The target is small ribosomal subunit protein bS6 from Alphaproteobacteria: MPLYEHVLIARQDLSNAQAESLVEHFGTVLSDNGGTLVDSEYWGVKTMAYKIKKNRKGHYAMMRTDAPAPAVQEMERLMRLHDDVMRVMTIKVDAHEDGPSVQMQKRDERRERR

The starting binder is a 126-residue nanobody: QVQLVETGGGLVQPGGSLRLSCTASGFFFQYSHMNWVRQAPGKGLEWLSGISGDGRYIYYADSVKGRFTISRDNAKNTLYLQMNSLQPDDTAVYFCAKRRGFRFKDAGELEDLAYWGQGTQVTVSS

This is the structural model for those sequences.
């Protein structure tokens, strides 16, 4: 089956545990539609600015999935309708990496400064 | 902040019944798979039962199948364990537990349980 990576951005005013619950929920949605949540990561609260600086922040989480395209499409549809989800981005990948992403390494280095 | 608080433990005679409750806060309870785990005196942790967020999927360890019933009330953010036909070897501290929502793929079931209550003591004795 196709492999994907997703980045989900949730409202800043959620707790970390509430953001975890959202990922758990959408993993269940994927499973109900024939897919599998392979792995996930929490990247922390970040500013939503890819090219343009914004005052808005959100909880960033990454999901690695193994699923048919219709399952991903349904999960994304429900994510976009969810009041606590601000943005979702999906890319198709050839293989999932084992272990933590580069984003986890950068997050851990930045957290120690607090 | 995730909080899980177990209640309903106590002393019961062999063959008796107890109903444990676990109240949850700090996360979206209705999205979370919940678990019961016990630890008998001098022994390791034993996973007992799990239930999906919406209650559709329910699992039991062989040691308790047919005697214990897991359930949940999402409106009250409460997880339950109905325990029947209790025997002295059911004596343990009983915990409700929640898996981490963010995980690496190689974690085991008990290793995935990141959030725990303080536990409630169940003693089955004459």
């Amino acid at each position: 089956m196709p492999l994907y990576e997703h980045v989900l951005i949730a409202r800043q005013d959620l707790s970390n545990a509430q953001a975890e619950s959202l990922v758990e929920h959408f993993g269940t949605v994927l499973s109900d539609n024939g897919g599998t949540l392979v792995d996930s990561e929490y990247w922390g609260v970040k500013t939503m600015a890819y090219k343009i600086k914004k005052n808005r922040k959100g909880h960033y989480a990454m999901m690695r999935t193994d699923a048919p395209a219709p399952a991903v499409q349904e999960m994304e549809r429900l994510m976009r309708l969810h009041d606590d989800v601000m943005r979702v981005m999906t890319i198709k990948v050839d293989a999932h990496e084992d272990g933590p992403s580069v984003q986890m390494q950068k997050r851990d280095e930045r957290r120690e400064r607090r | 902040q995730v909080q899980l608080v177990e209640t309903g433990g106590g002393l019961v005679q062999p063959g008796g019944s107890l109903r444990l409750s676990c109240t949850a806060s700090g996360f979206f309870f209705q999205y979370s798979h919940m678990n019961w785990v016990r630890q008998a005196p001098g022994k390791g942790l034993e996973w007992l039962s799990g239930i999906s967020g919406d209650g559709r999927y329910i699992y039991y360890a062989d040691s308790v199948k047919g005697r214990f019933t897991i359930s949940r009330d999402n409106a009250k953010n409460t997880l339950y364990l109905q325990m029947n036909s209790l025997q002295p070897d059911d004596t343990a501290v009983y915990f409700c537990a929640k898996r981490r929502g963010f995980r690496f793929k190689d974690a085991g079931e008990l290793e995935d349980l990141a959030y725990w209550g303080q536990g409630t003591q169940v003693t089955v004795s004459s």

The site centers on a target helix carrying Glu20, Ser21, Glu24 and Asp32, and a neighboring strand from Leu37 to Tyr42. Numbering is sequential along each chain and follows no antibody scheme. All structures and binding outcomes here are computed predictions, and none is measured experimentally.

At the start, the binder's CDR1 loop lies along the helix, CDR2 reaches target Asp32, and CDR3 spans helix and strand. Each trial alters the baseline, meaning the best design so far.

Trial 1 makes S32M and R99N, and predicted affinity falls sharply. Binder Ser32 hydrogen-bonds to target Glu24, whereas methionine only rests against Glu24 and Ser21. Binder Arg99 grazes Glu24, and asparagine finds no steady partner. The binder also loses the salt bridges from Lys98 to target Glu24 and from Lys105 to target Asp98, plus its Tyr115 hydrogen bond to target Glu20. A disrupted polar network may explain the drop.

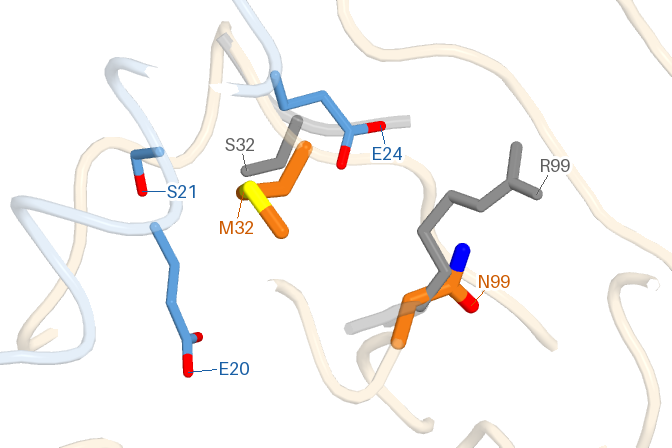
S32M and R99N near target Glu20, Ser21 and Glu24, with old side chains gray, new ones orange and target residues blue. The close-ups each come from a single predicted structure, whose polar contacts are dashed; the description keeps to bonds found in a majority of the models.

In trial 2, the Y31S variant is expected to bind much less strongly. In CDR1, Tyr31 lies against target Ser21 and His25 and hydrogen-bonds to His82. With serine, the binder cannot be placed reliably. Serine keeps a hydroxyl, so the ring's surface and reach are probably what it lacks.

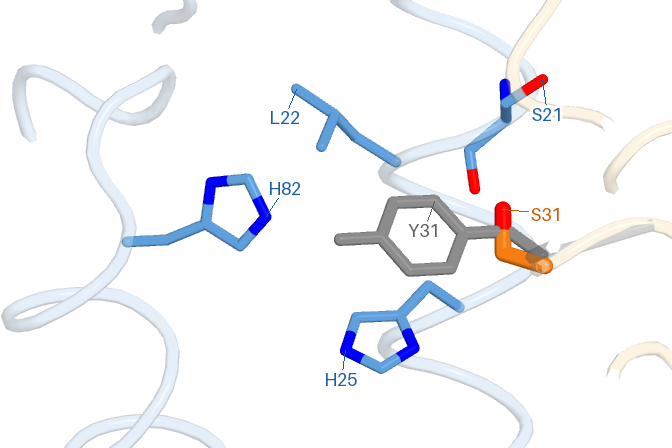
Y31S laid onto the baseline pose, beside target Ser21, Leu22, His25 and His82.

After Y31P and F104K in trial 3, the binder is predicted to hold far more loosely. No dependable pose emerges. Proline removes the same tyrosine ring and constrains the backbone, while lysine replaces a CDR3 ring that sits against target Gly99 and Pro100. Losing the tyrosine could be enough, so the cost of F104K is unknown.

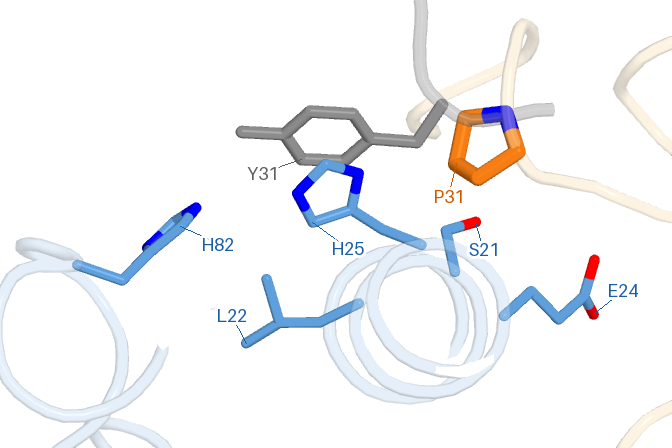
Y31P near target Ser21, Glu24, His25 and His82.

Trial 4 combines H33S, S52T, K105R and A107P, and modelled binding is worse than the baseline's. Binder Ser33 keeps histidine's backbone hydrogen bond to target Glu24 and adds one from its hydroxyl. However, binder Ser32 switches from Glu24 to target Ser21, Lys98 loses its bridge to Glu24, and Phe102 leaves target Ala19. Binder Arg105 does not retain lysine's bridge to target Asp98, and positions 52 and 107 make no steady contact before or after. The losses seem to outweigh the added bond.

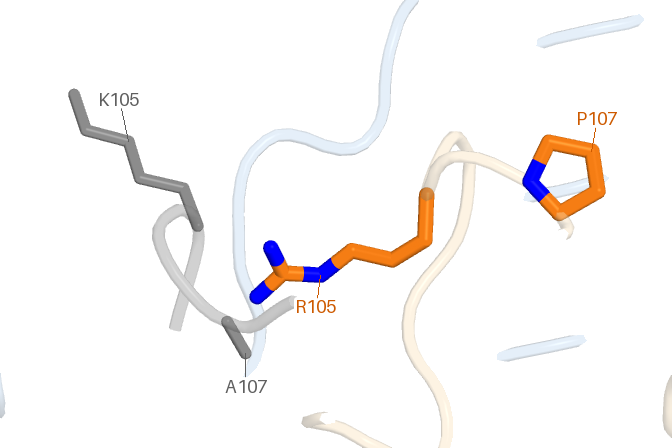
K105R and A107P, with the old binder laid onto the new pose and no target residue close enough to draw.

In trial 5, the computed effect of S32R, R99L, G101E and F102Y is strongly unfavorable. The variant has no trustworthy pose, leaving only the old contacts to reason from. Binder Gly101 makes a backbone hydrogen bond to target Ser40, and Phe102 fits between helix and strand, touching target Val23, Tyr42 and Ala61 among others. Glutamate may be repelled by this acidic surface, and tyrosine's hydroxyl may be hard to bury. The other substitutions replace binder residues that meet target Glu24.

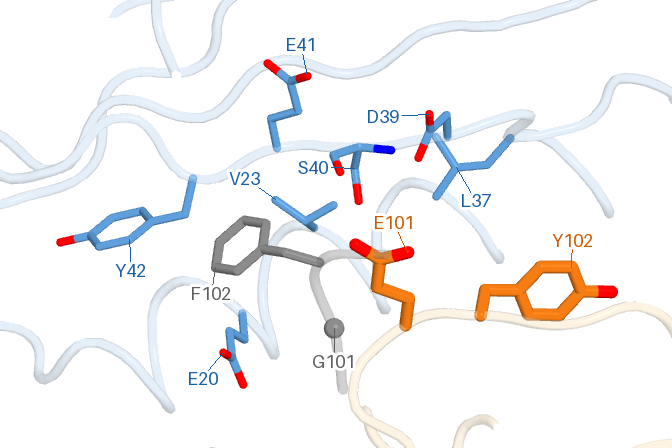
F102Y and G101E laid onto the baseline pose, near target Val23, Ser40, Glu41 and Tyr42.

Trial 6 makes R56K and R103V, and the prediction, in a word, is worse. Binder Lys56 preserves arginine's salt bridge to target Asp32. Val103, though, loses the backbone hydrogen bonding that ties Arg103 to target Ser40. Valine has the same backbone groups, so the loop presumably sits differently. New hydrogen bonds from binder Ser32 to target Ser21 and binder Tyr57 to target Asp32 apparently do not compensate.

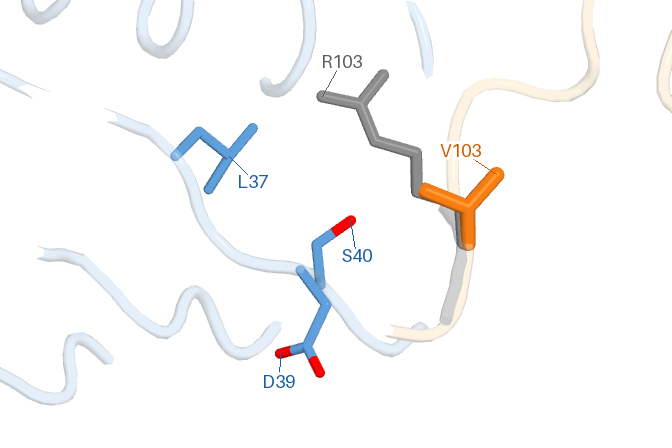
R103V beside target Leu37, Asp39 and Ser40.

With S32R and F102R in trial 7, predicted affinity falls steeply. The complex is too uncertain to read. One arginine replaces the small serine bonded to target Glu24, and the other puts a charge where phenylalanine meets the largely nonpolar patch around target Val23. Crowding and the cost of burying charge are both plausible causes.

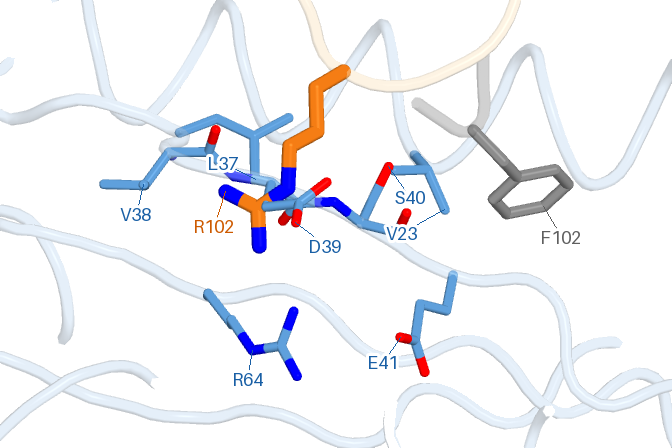
F102R laid onto the baseline pose, near target Val23, Asp39, Ser40 and Arg64.

Trial 8 brings together H33S, G101H, K105R and D106N, and this variant is expected to bind more strongly. Where binder Gly101 offers a backbone bond to target Ser40, histidine packs against target Glu41, Tyr42 and Met104 and hydrogen-bonds to the Tyr42 backbone. Binder Ser33 again adds a bond to target Glu24, Arg105 again gives up target Asp98, and position 106 stays out of contact.

Nearby, binder Ser32 and Lys98 leave target Glu24 for Ser21 and Glu20 respectively. Binder Arg100 settles against Glu20, and Phe28 loses its backbone bond to Ser21. H33S and K105R also appear in trial 4, so the accompanying substitutions matter, but none is isolated. All four carry forward into the new baseline.

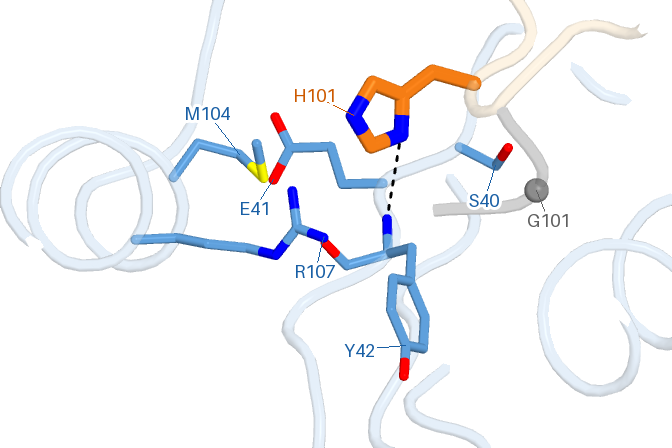
G101H near target Glu41, Tyr42 and Met104, with the old binder laid onto the new pose.

After F28Q and S33K in trial 9, modelled binding is much looser. Binder Phe28 normally nestles among target Leu14, Gln18, Ser21 and Leu22, and polar glutamine is probably a poor partner for the leucines. Lysine could attract target Glu24 but may be too long for serine's place. Without a reliable pose, neither idea can be checked.

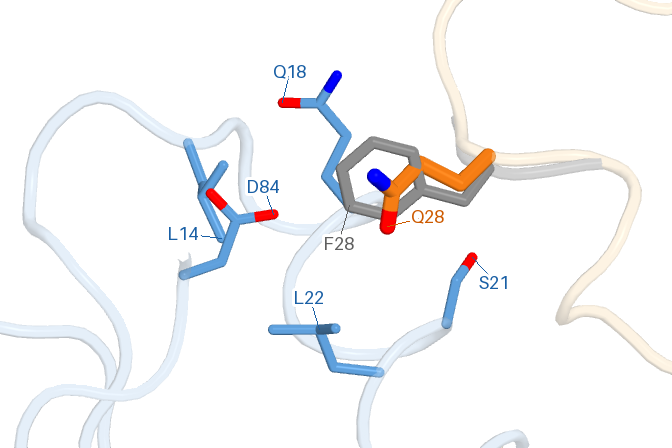
F28Q laid onto the baseline pose, among target Leu14, Gln18, Ser21 and Leu22.

Versus the baseline, R56K with R99P in trial 10 is predicted to bind far worse. Lysine again keeps the bridge to target Asp32, and binder position 99 merely trades a glancing contact with target Glu20 for one with Glu24. The losses lie elsewhere: binder Ser32, Lys98 and His101 give up their polar links to target Ser21, Glu20 and Tyr42 respectively. Proline may distort CDR3, although R56K could contribute.

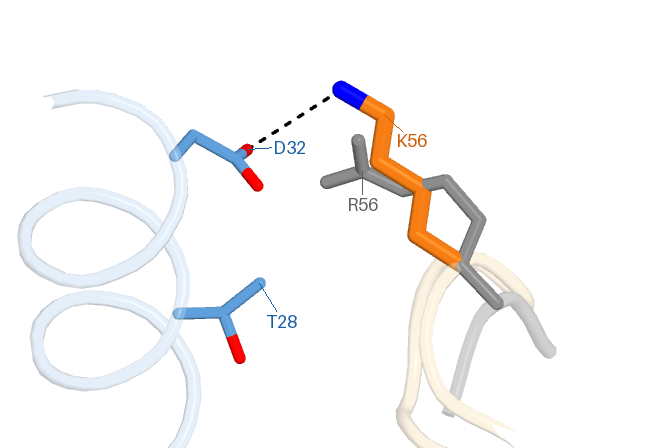
R56K beside target Thr28 and Asp32.

Trial 11 makes F28H, S52R, R56G and R99S, with a strongly unfavorable computed effect. No credible placement results. Histidine is more polar than the phenylalanine covering target Leu14 and Leu22, and glycine cannot form a salt bridge to target Asp32. Binder Ser52 and Arg99 have little direct contact to lose, but the blame cannot be apportioned.

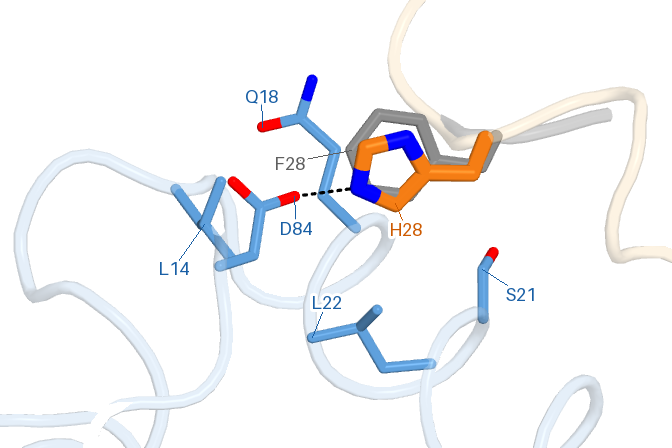
F28H near target Leu14, Gln18, Ser21 and Leu22.

Trial 12 tests R56Y alone, and the prediction, in short, is much worse. This CDR2 position loses its bridge to target Asp32, and tyrosine makes no steady contact instead. In CDR3, His101 leaves target Glu41 and Tyr42, while Arg105 meets target Val38 and bridges to Asp39, close to the like charge of Arg64. A positive charge facing Asp32 appears to help seat the whole binder.

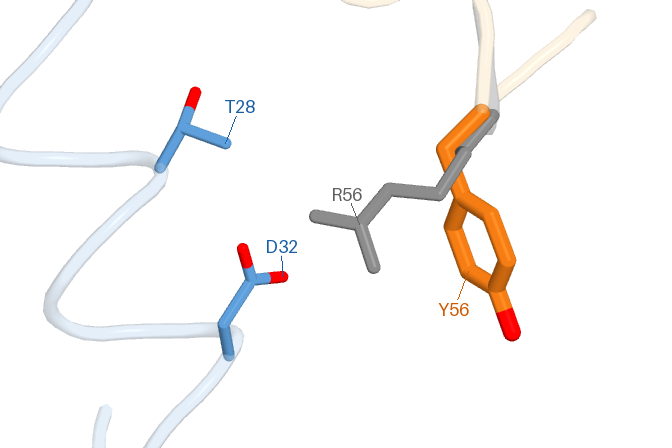
R56Y beside target Thr28 and Asp32.

For S52R in trial 13, predicted affinity rises. Binder Ser52 has no steady partner, but the longer arginine lies against target Thr28 and forms a salt bridge with Asp32. The pose shifts: binder Phe28 regains its backbone bond to target Ser21, Arg100 stops packing against target Glu20, and His101 loses its bond to target Tyr42 and its contact with Met104. This lone substitution earns the credit, probably through reach and complementary charge, and joins the baseline. Its presence in trial 11 shows how a combination can hide a useful change.

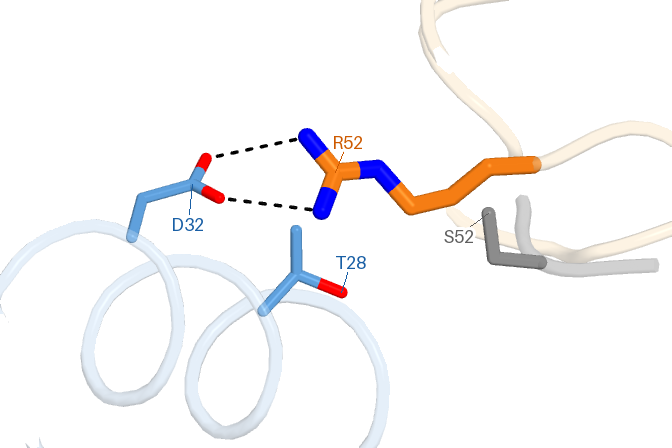
S52R beside target Thr28 and Asp32.

In trial 14, the R105Y variant is expected to bind about as strongly as the baseline. Neither side chain at this CDR3 position holds a steady target contact, which may be why removing the charge matters little. The baseline keeps arginine.

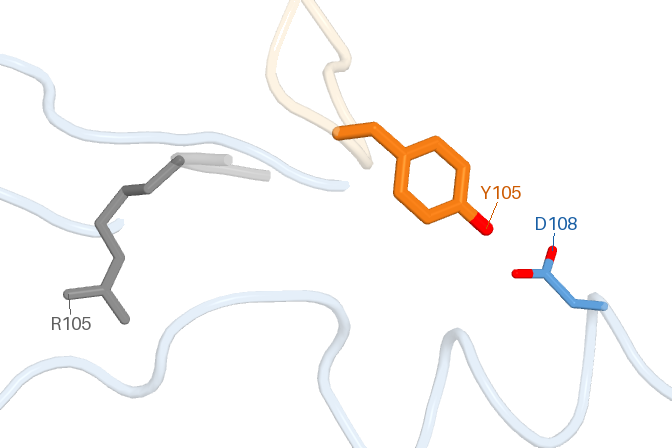
R105Y near target Asp108, with the old binder laid onto the new pose.

After R99K and R105W in trial 15, modelled binding is roughly as before. Lysine stays positive but drops binder Arg99's faint contact with target Glu20. Tryptophan gains packing against target Gly99 and Pro100, and binder His101 gains a hydrogen bond to target Glu24. The contacts do not explain why these additions bring no benefit. Neither substitution is kept.

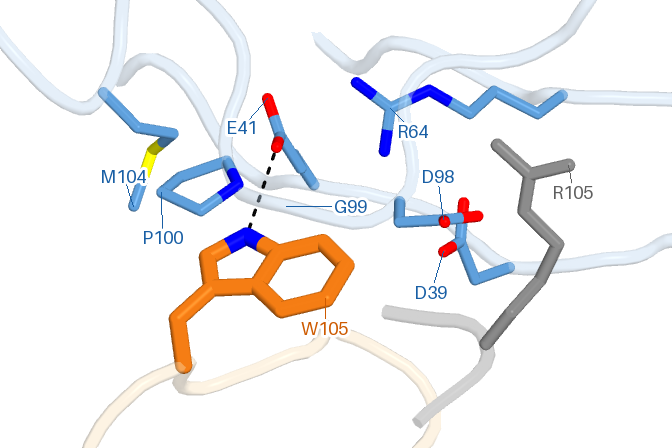
R105W near target Asp98, Gly99 and Pro100, with the old binder laid onto the new pose.

Trial 16 makes H101G and F102V, and the one-word prediction is better. Glycine gives up histidine's packing against target Glu24 but keeps the backbone bond to Glu20. In this baseline, binder Phe102 touches target Glu20, Glu41 and Tyr42; valine retains these and also reaches Val23 and Ser40. Binder Arg103 gains a backbone hydrogen bond to Ser40. Smaller side chains may let CDR3 sit closer, though their separate effects are unknown. Both are kept.

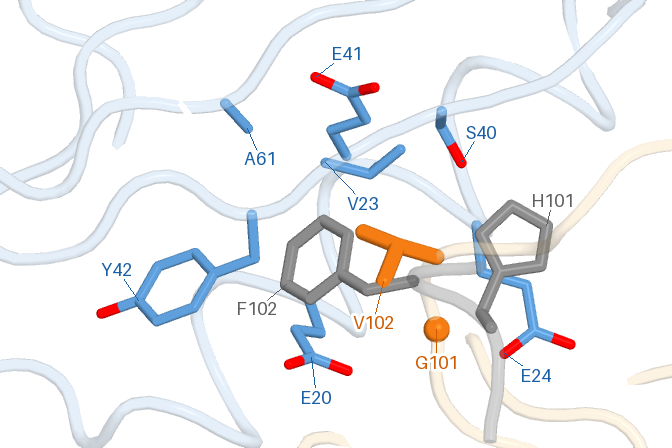
F102V and H101G among target Glu20, Val23, Glu24, Ser40 and Tyr42.

The best design overall is that of trial 16, predicted to bind far better than the start, with a confidently modelled interface. It carries H33S, S52R, F102V, K105R and D106N, with position 101 back at glycine.

Its sequence is: QVQLVETGGGLVQPGGSLRLSCTASGFFFQYSSMNWVRQAPGKGLEWLSGIRGDGRYIYYADSVKGRFTISRDNAKNTLYLQMNSLQPDDTAVYFCAKRRGVRFRNAGELEDLAYWGQGTQVTVSS

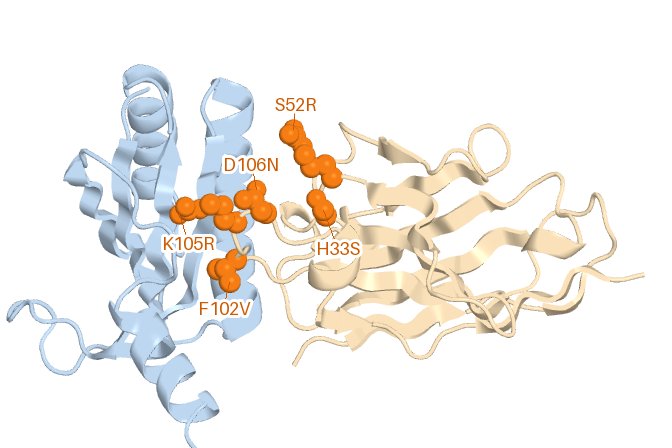
The whole final complex, with the target pale blue, the binder pale orange and side chains that differ from the start as orange spheres.

Against this target, the predictions favor aromatic rings at binder positions 28 and 31, covering the helix around target Ser21 and Leu22, with the clearest evidence for Tyr31. Small polar residues at binder positions 32 and 33 suit hydrogen bonding to target Ser21 and Glu24. CDR2 does best with a long, positive side chain facing target Asp32, supplied by Arg56 in the earlier poses and Arg52 in the final one.

In CDR3, the favored combination is Gly101 with a compact, hydrophobic Val102 between helix and strand. On either side, binder Arg100 bridges to target Glu20 and Arg103 pairs its backbone with target Ser40. Binder Arg105 ends up bridging to target Asp39, although the position tolerates aromatic residues in the preceding baseline.

The predictions argue against removing the CDR1 rings or leaving target Asp32 without a positive partner. More tentatively, since these changes occur only in combinations, they disfavor bulk at binder position 32, charge at 102, valine at 103 and an uncharged residue at 99.